Student: Our target is a bacterial DUF3630 family protein, or possibly one domain of it. Its sequence is: MIRFSNPKKEKTASETESLELTEAGSWLSFPPFAEKYVKQIGAKIKRKIEAPYMHLWEIEYEGAVLNFVYDDFPNGISIEPKDKSGQDAVEKLYKLALSQSDPNGL
The starting binder is an antibody Fv: VH: EVQLVQSGAEVKKPGSSVKVSCKASGYTFTSHIMHWVRQAPGQGLEWIGEIRPNYGTTKYNQKFKDRATLTVDKSTSTAYMELSSLRSEDTAVYYCARRSGSPGYKVFEVWGQGTLVTVSS VL: DIQMTQSPSSVSASVGDRVTITCKASQSIYELLAWYQQKPGKSPKLLIYKGGGRQSGVPSRFSDSGSGTDFTLTISSLQPEDFATYFCQQLYRFPYTFGGGTKVEIK

Predicted structure:
């Protein structure tokens, strides 16, 4: 079971909030981590995009399409809504991550 | 308030070098990638490269890799771009630009005021 | 390198007009495109990032569309402060490349 030590919400540039899961990610570790976490939360992978120092995976969680992102600066892993319609799904995922938080987590 | 303040305009001779400074304030300097971009008079924008201030690691547009050097001084929160072997076609306004701090947002969110570098005999 | 072809190079318009600017990538960049506004003598200002939407404080009259290779910036009702040059930028592959710009001028 994947757990995080300090999951938090941050405002995005587009008037939504993202879920910042950890800053302990890496380019090589993100794909296997993301496959496991998507299964853990009951989401589905829609597509995978690779850009310089970034993985951008589209996932579907409870009918909402969200961005599951690794960004190498600051090695952050986050889940972001595409627009305001995804905000409720991100809020649910935040509460889930908090309920599963662990000081020894990622 | 986040600000990027660049050094003043310079006039240089062909074959010389220029070093432009970009002093950052209002944020944690080592937490954001710094980019350098230039704009020749009446023309579009051209990406020179980026530097990760926390490690000093760089990535260059291959067009500039033999002449451009990006560095930082963490103690003064200042980024530097040096361009050597100057030619007249290097006449341009040079910008520093800070990446957004948000994961997944690679955009150039904050820009310096620009530094005009004129290369003429 | 991914070439970004922007059109038109200029457009003359009046306050209240609808203005459409296009940007075409030489290969798919998915949704990884940004739009910037630049006024004379000023540095560029970020308007829209396709993956993150419209920047905070950017008026709702600015919108974008497209993915893959074809992208459009639309100003639905041009205001006096919108007369500027607009650039697209791809953020999918190094080197990060910009379109040639579109100057929006008073008719």
């Amino acid at each position: 079971m994947i757990r995080f030590s300090n999951p938090k919400k941050e405002k995005t540039a587009s008037e939504t909030e993202s879920l910042e899961l950890t800053e302990a990610g890496s380019w090589l570790s993100f794909p296997p981590f993301a496959e496991k976490y998507v299964k853990q939360i009951g989401a589905k992978i829609k597509r995978k995009i690779e850009a310089p120092y970034m993985h951008l995976w589209e996932i579907e969680y409870e009918g909402a399409v969200l961005n599951f992102v690794y960004d190498d600066f600051p090695n952050g892993i986050s889940i972001e809504p595409k627009d305001k319609s995804g905000q409720d799904a991100v809020e649910k995922l935040y509460k889930l991550a908090l309920s599963q938080s662990d000081p020894n987590g990622l | 308030e986040v600000q990027l303040v660049q050094s003043g305009a310079e006039v240089k001779k062909p074959g010389s070098s220029v070093k432009v400074s970009c002093k950052a304030s209002g944020y944690t300097f080592t937490s954001h990638i710094m980019h350098w971009v230039r704009q020749a008079p009446g023309q579009g924008l051209e990406w020179i490269g980026e530097i990760r201030p926390n490690y000093g690691t760089t990535k260059y547009n291959q067009k500039f890799k033999d002449r451009a050097t990006l560095t930082v001084d963490k103690s003064t929160s200042t980024a530097y771009m040096e361009l050597s072997s100057l030619r007249s076609e290097d006449t341009a306004v040079y910008y520093c630009a800070r990446r957004s701090g948000s994961p997944g947002y690679k955009v150039f969110e904050v820009w310096g005021q620009g530094t005009l570098v004129t290369v003429s005999s | 390198d991914i070439q970004m072809t922007q059109s038109p190079s200029s457009v003359s318009a009046s306050v209240g007009d609808r203005v459409t600017i296009t940007c075409k990538a030489s290969q798919s960049i998915y949704e990884l495109l940004a739009w910037y506004q630049q006024k004379p003598g000023k540095s560029p200002k970020l308007l829209i990032y396709k993956g993150g939407g419209r920047q905070s404080g950017v008026p709702s009259r600015f919108s974008d569309s497209g993915s893959g290779t074809d992208f459009t910036l639309t100003i639905s009702s041009l205001q006096p402060e919108d007369f500027a040059t607009y650039f697209c930028q791809q953020l999918y592959r190094f080197p990060y490349t910009f379109g040639g710009g579109t100057k929006v001028e008073i008719k």
Where on the target does it sit?

Tutor: On a face of strands and adjoining loops, which includes the hydrophobic I49, P52, Y53, M54 and F73 and the acidic D71, D72 and E80. All structures and binding outcomes here are computer predictions, not measurements. Binder residues are marked VH or VL and numbered sequentially along each chain; unmarked residues are the target's.

Student: In CDR-H2, VH R52 lies against Y53 and forms a salt bridge with D72, while VH N54 touches F73. Does VH R52K/N54D strengthen or weaken the complex?

Tutor: It is predicted to strengthen it, so both replacements carry forward. The lysine keeps the D72 bridge and rests on F73 instead of Y53, and the aspartate still touches F73. Elsewhere, VH P103 gains contact with S78, and VL E31 loses its bridge to K82. Neither replacement can be credited alone.

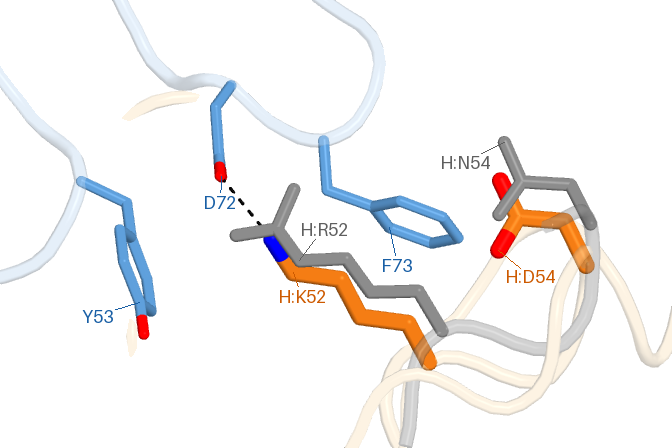
VH R52K/N54D near Y53, D72 and F73, with old side chains gray, new ones orange and target residues blue. Each close-up shows one of several predicted models, with close polar atoms joined by dashes; a bond that most other predictions lack is treated as absent in the text.

Student: VH K106, in CDR-H3, bridges to D71, hydrogen-bonds to the P52 backbone and touches M54. Is VH K106I a downgrade from the best design so far?

Tutor: No, a predicted upgrade, and it is kept. Isoleucine holds on to M54 and gives up both polar links. VH R99 gains a hydrogen bond to the F73 backbone, VH K52 reaches Y53 and the VL E31 bridge to K82 returns, though some packing is lost elsewhere. A hydrophobic side chain probably suits the surroundings of M54, especially as VH R99 already pairs with D71.

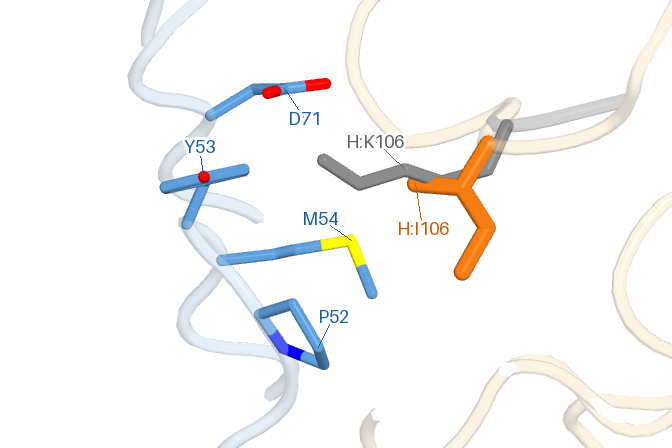
VH K106I with P52, Y53, M54 and D71.

Student: VH P103 only grazes E20, D71, S78 and E80, and VL Y30 rests on I49. Does the antibody bind better with VH P103R/VL Y30V?

Tutor: No, far worse in the model. The arginine makes no salt bridge despite the nearby acids, while the valine still meets I49. The backbone hydrogen bonds from VH G104 to D71 and VL G52 to S14 disappear. Removing proline may unsettle CDR-H3, but the valine could share the blame.

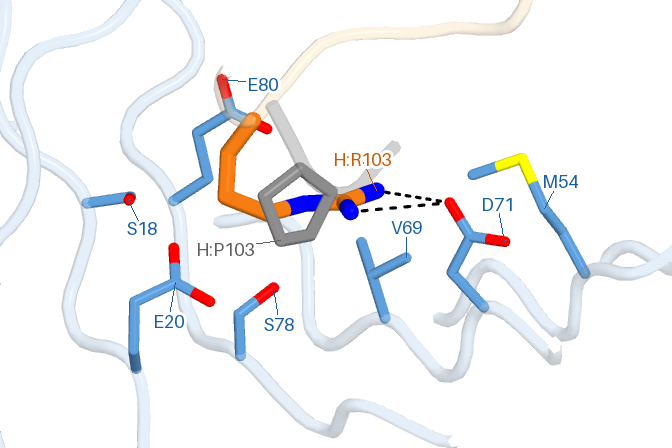
VH P103R near E20, D71, S78 and E80, with the old binder overlaid on the new pose.

Student: If we replace just that lightly touching proline, with VH P103L, should we expect improvement?

Tutor: No, expect a decline. Leucine reaches T12, but VH Y105 loses its own contact there and VL E31 parts from K82. The proline may matter more for shaping the loop than for what it touches.

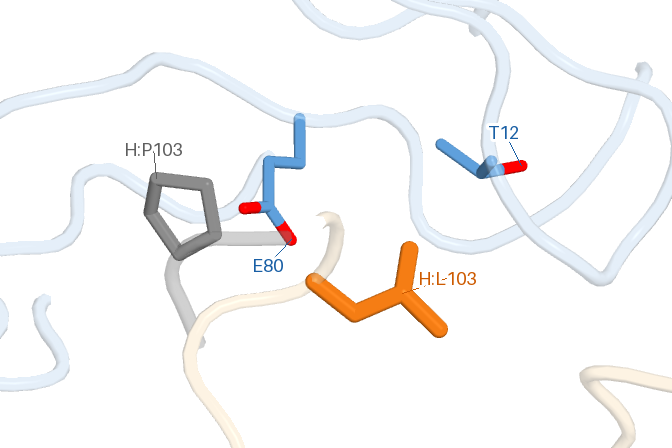
VH P103L with T12 and E80, the old binder overlaid on the new pose.

Student: VH R99 bridges to D71 and bonds to the F73 backbone, and the VH G104 backbone also bonds to D71. How would you characterise VH R99H/G104S?

Tutor: Predicted binding is severely impaired. All those links go, along with the CDR-L2 backbone bonds to A13 and S14. Histidine is shorter than arginine and mostly uncharged, and serine may disfavor a turn that glycine allows. Either could undo the hold on D71.

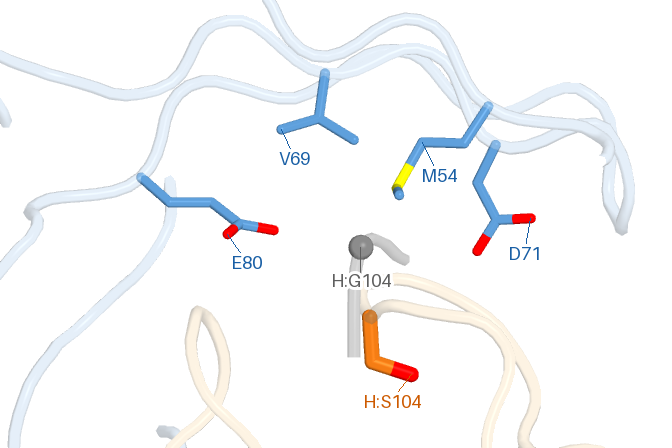
VH G104S with M54, V69, D71 and E80.

Student: VL G53, in CDR-L2, just brushes S14. Does VL G53D make the complex stronger or weaker?

Tutor: Weaker, by the prediction. Aspartate settles against S14 and VL K50 gains a bridge to E80, but VL G52 loses its backbone bond to S14. Glycine may permit the loop shape behind that bond.

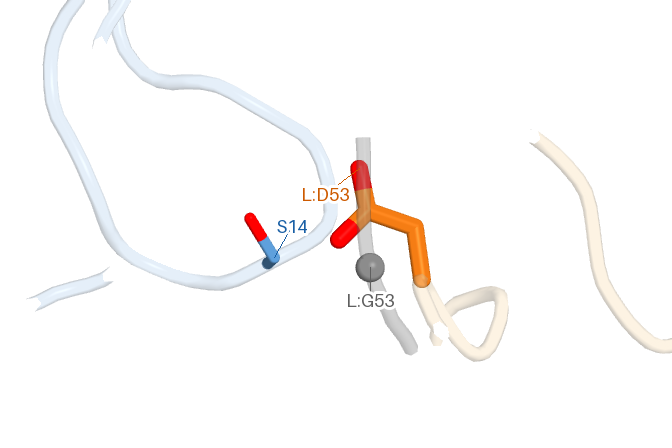
VL G53D beside S14.

Student: VH S31, in CDR-H1, is at the fringe of F73 and P74. Should the VH S31N mutant count as a downgrade?

Tutor: No, it is computed to be essentially a lateral move, and is not kept. Asparagine makes the same faint contacts, so swapping small polar residues at this edge seems to matter little.

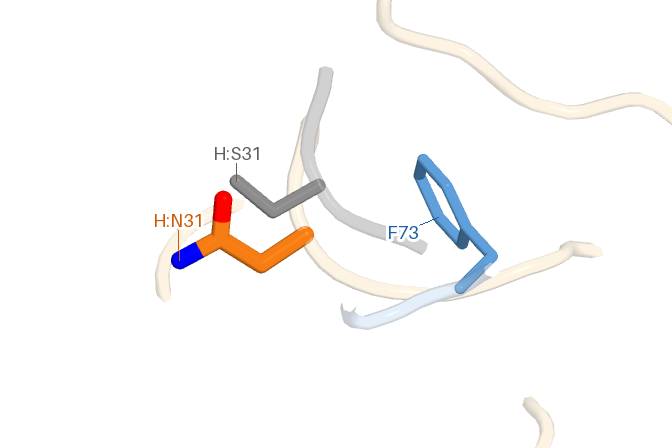
VH S31N beside F73.

Student: VH D54 lies against F73. Is binding better with VH D54I?

Tutor: No, it is predicted to be worse. Isoleucine also meets F73, and VH Y55 joins it, but VH P53 loses contact with the ring. The loop may sit less well, although the contacts give no clear explanation. Being next to an aromatic ring does not always call for a greasier residue.

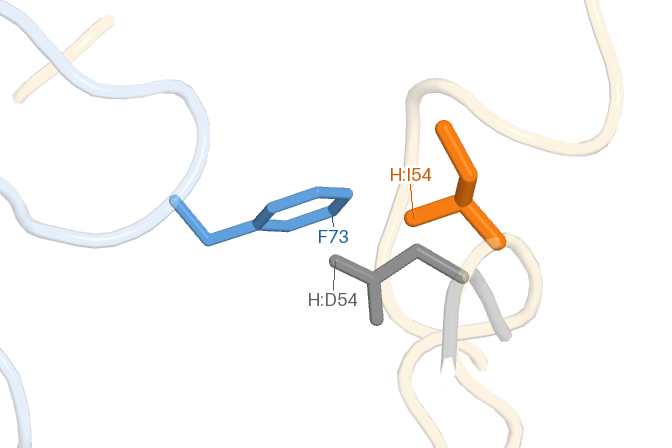
VH D54I beside F73.

Student: Given how faintly VH P103 touches E20, D71, S78 and E80, should we expect VH P103S to help?

Tutor: No, a decline is expected. Serine skims the same residues, but VH G104 loses its bond to D71. A small polar residue and a larger hydrophobic one both fall short here, which suggests that proline's rigid backbone is what counts.

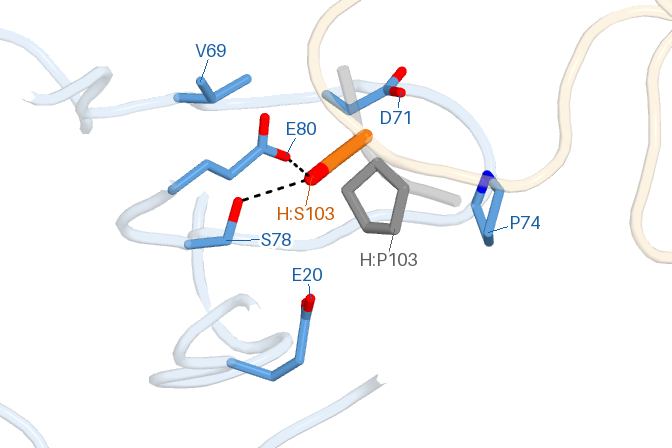
VH P103S with E20, V69, D71, P74, S78 and E80.

Student: Another proline, VH P53, leans on F73. What is the binding outcome of VH P53V?

Tutor: Impaired binding, in the model. Valine finds no lasting contact with the target. Proline probably both shapes CDR-H2 and offers its ring to F73.

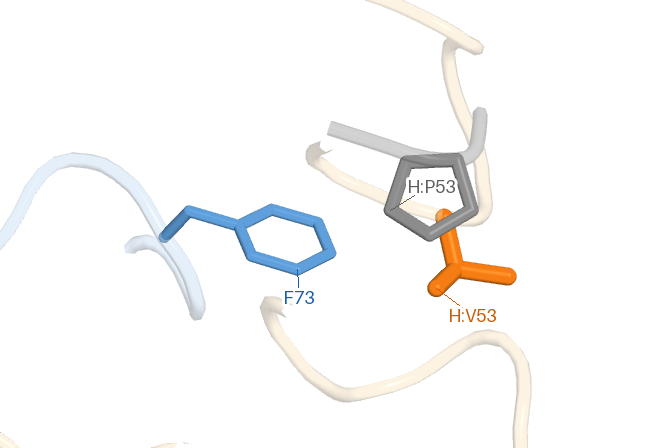
VH P53V with F73.

Student: VL G51 grazes N67 and K82, and VL F94, in CDR-L3, covers P52 and Y53. Does VL G51P/F94N strengthen or weaken the complex?

Tutor: It greatly weakens the modelled complex. Neither new residue holds a target contact. CDR-H3 gains some packing, but VH K52 leaves Y53, and VH P53 and VH R99 lose their links to F73. Losing the aromatic cover is a plausible cause, though proline could also strain CDR-L2.

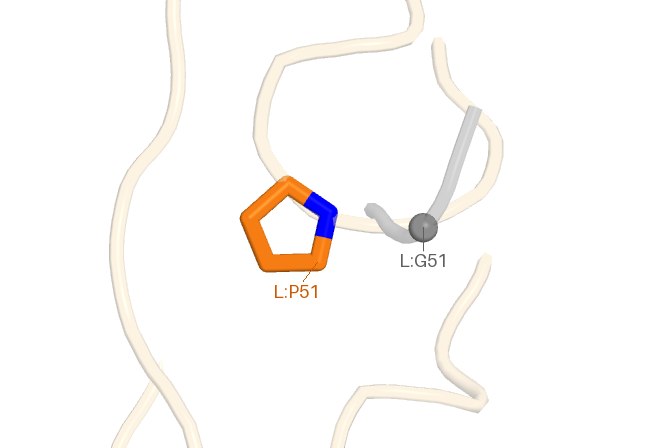
VL G51P, with the old binder overlaid on the new pose and no target residue near enough to draw.

Student: VH Y105 rests on T12. Is VH Y105R a step down from the best design so far?

Tutor: No, a sideways step in the prediction, so tyrosine stays. Arginine hydrogen-bonds to S14 and lies against E80, apparently an even trade for the T12 contact.

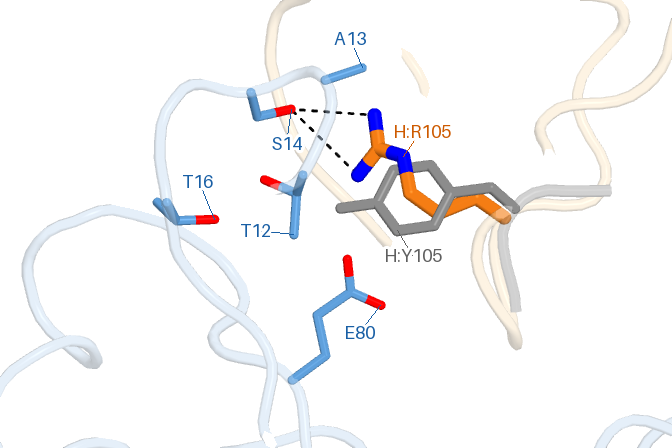
VH Y105R with T12, A13, S14, T16 and E80.

Student: VH G101 hardly reaches P74. Does the antibody bind better with VH G101S?

Tutor: No, predicted binding is about the same, and glycine stays. Serine is just as peripheral to P74, and a new hydrogen bond from VH Y105 to S14 brings no evident benefit.

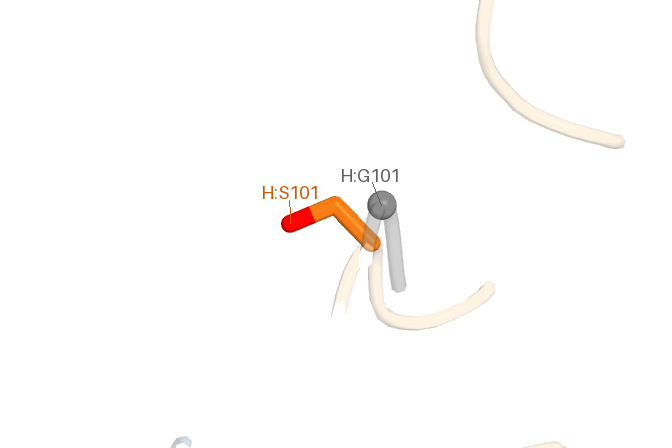
VH G101S, with no target residue near enough to draw.

Student: VL Y96, in CDR-L3, sits against P52. If we introduce VL Y96F, should the binder improve?

Tutor: Yes, improvement is expected, and this becomes the best design so far. Phenylalanine contacts both P52 and Y53. VH I106 also reaches Y53 and VL K50 bridges to E80, while VH K52 leaves Y53 and VL G52 loses its S14 bond. Dropping the hydroxyl likely lets hydrophobic side chains close more snugly around Y53.

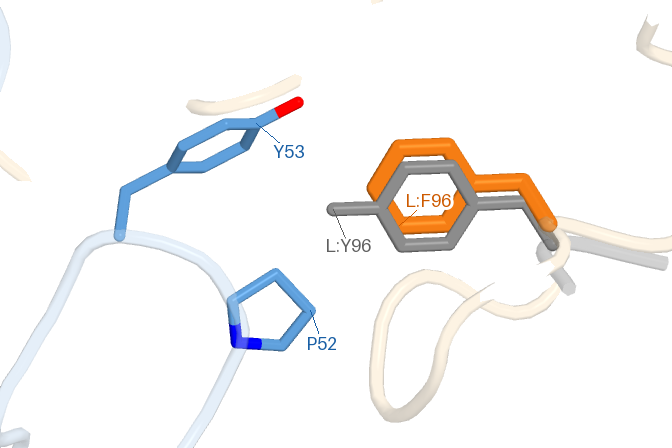
VL Y96F with P52 and Y53.

Student: VH E50 both touches Y53 and hydrogen-bonds to it. How would you characterise VH E50I?

Tutor: Computed binding is impaired. Isoleucine meets F73 instead, and the binder shifts on the target. CDR-H3 gains bonds to E80, but VH K52 loses D72, VH I33 loses Y53 and VH P53 loses F73. The glutamate's hydrogen bond probably helps set the binder's position.

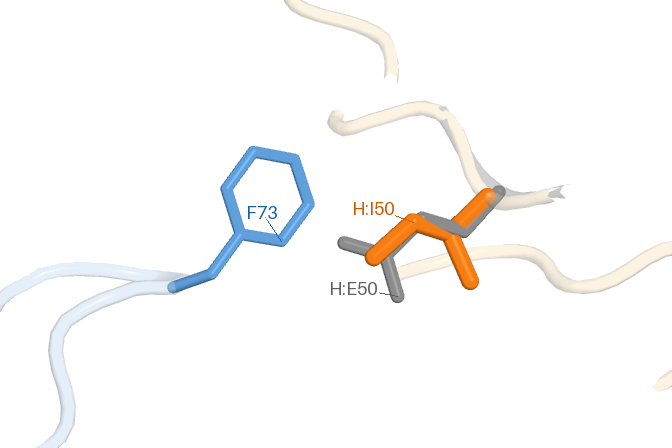
VH E50I with F73, the old binder overlaid on the new pose.

Student: VL F94 still covers P52 and Y53. Does VL F94L tighten or loosen the complex?

Tutor: It is predicted to loosen it. Leucine keeps P52 but misses Y53. The bond from VH R99 to F73 and the bridge from VL K50 to E80 also go, though VH S102 gains a bond to the A13 backbone. Hydrophobicity alone seems insufficient, as spanning both residues may take a broad ring.

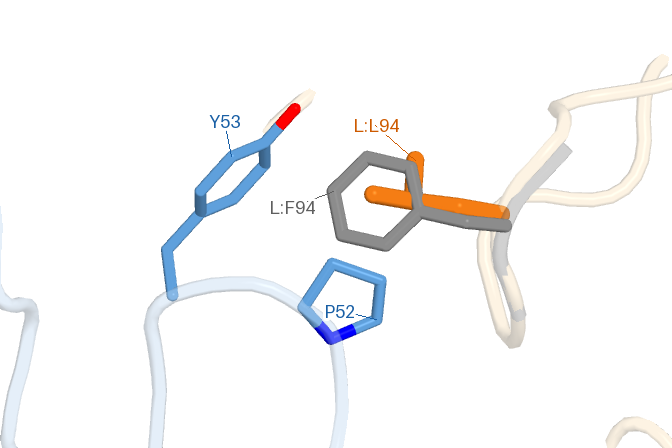
VL F94L with P52 and Y53.

Student: VH E109, in CDR-H3, makes only glancing contact with A13. Is the VH E109F mutant a downgrade?

Tutor: Yes, a large predicted downgrade. Phenylalanine engages A13 no better, and VH G104 loses its bond to D71. The effect is probably indirect, with the glutamate supporting the loop from its base.

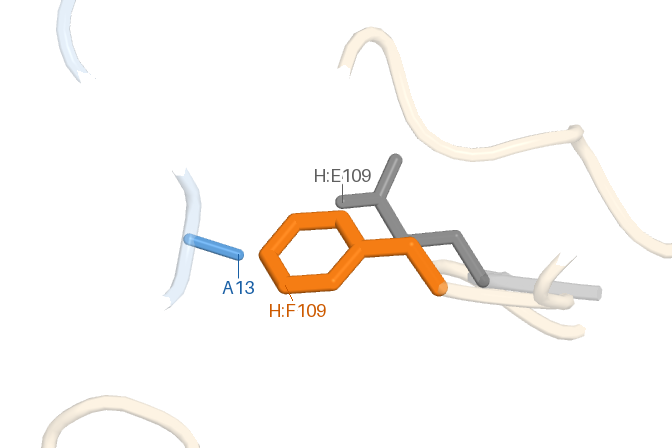
VH E109F beside A13.

Student: Which design comes out best overall?

Tutor: The one carrying VH R52K/N54D/K106I and VL Y96F. It is predicted to bind far better than the start, and its interface is modelled with confidence. Its sequence is: VH: EVQLVQSGAEVKKPGSSVKVSCKASGYTFTSHIMHWVRQAPGQGLEWIGEIKPDYGTTKYNQKFKDRATLTVDKSTSTAYMELSSLRSEDTAVYYCARRSGSPGYIVFEVWGQGTLVTVSS VL: DIQMTQSPSSVSASVGDRVTITCKASQSIYELLAWYQQKPGKSPKLLIYKGGGRQSGVPSRFSDSGSGTDFTLTISSLQPEDFATYFCQQLYRFPFTFGGGTKVEIK

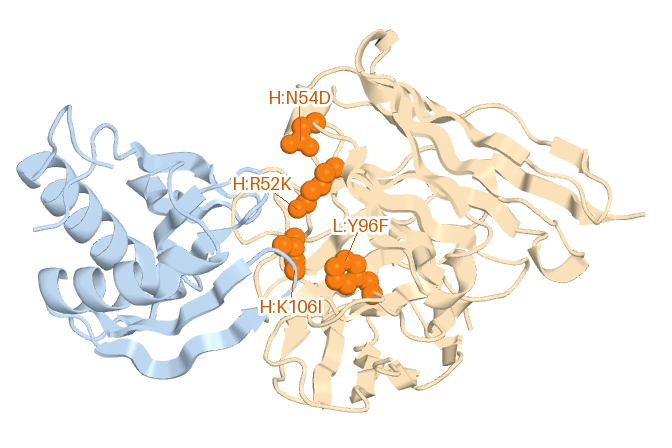
The final complex, with the target pale blue, the binder pale orange and side chains that differ from the start as orange spheres.

Student: So what does this target want from a binder?

Tutor: The predictions favor hydrophobic cover over P52, Y53 and M54, from phenylalanines at VL 94 and VL 96 and isoleucine at VH 106, with VH E50 retained as a hydrogen-bonding partner for Y53. Around F73 they favor VH K52, VH P53 and VH D54, though the lysine and aspartate show their gain only as a pair.

They also favor complementary charges: VH R99 with D71, VH K52 with D72, VL K50 with E80, and VL E31 with R47 and K82. Those VL pairings rest on modelled contacts alone, as no mutant changes them directly.

Finally, they favor keeping the residues that appear to shape the loops, notably VH P103, VH G104, VH E109 and VL G53. VH 31, VH 101 and VH 105 tolerate the replacements tried, without gain. The things to avoid are shrinking VL F94, putting isoleucine in place of the CDR-H2 acids, and assuming that a residue with little target contact is free to change.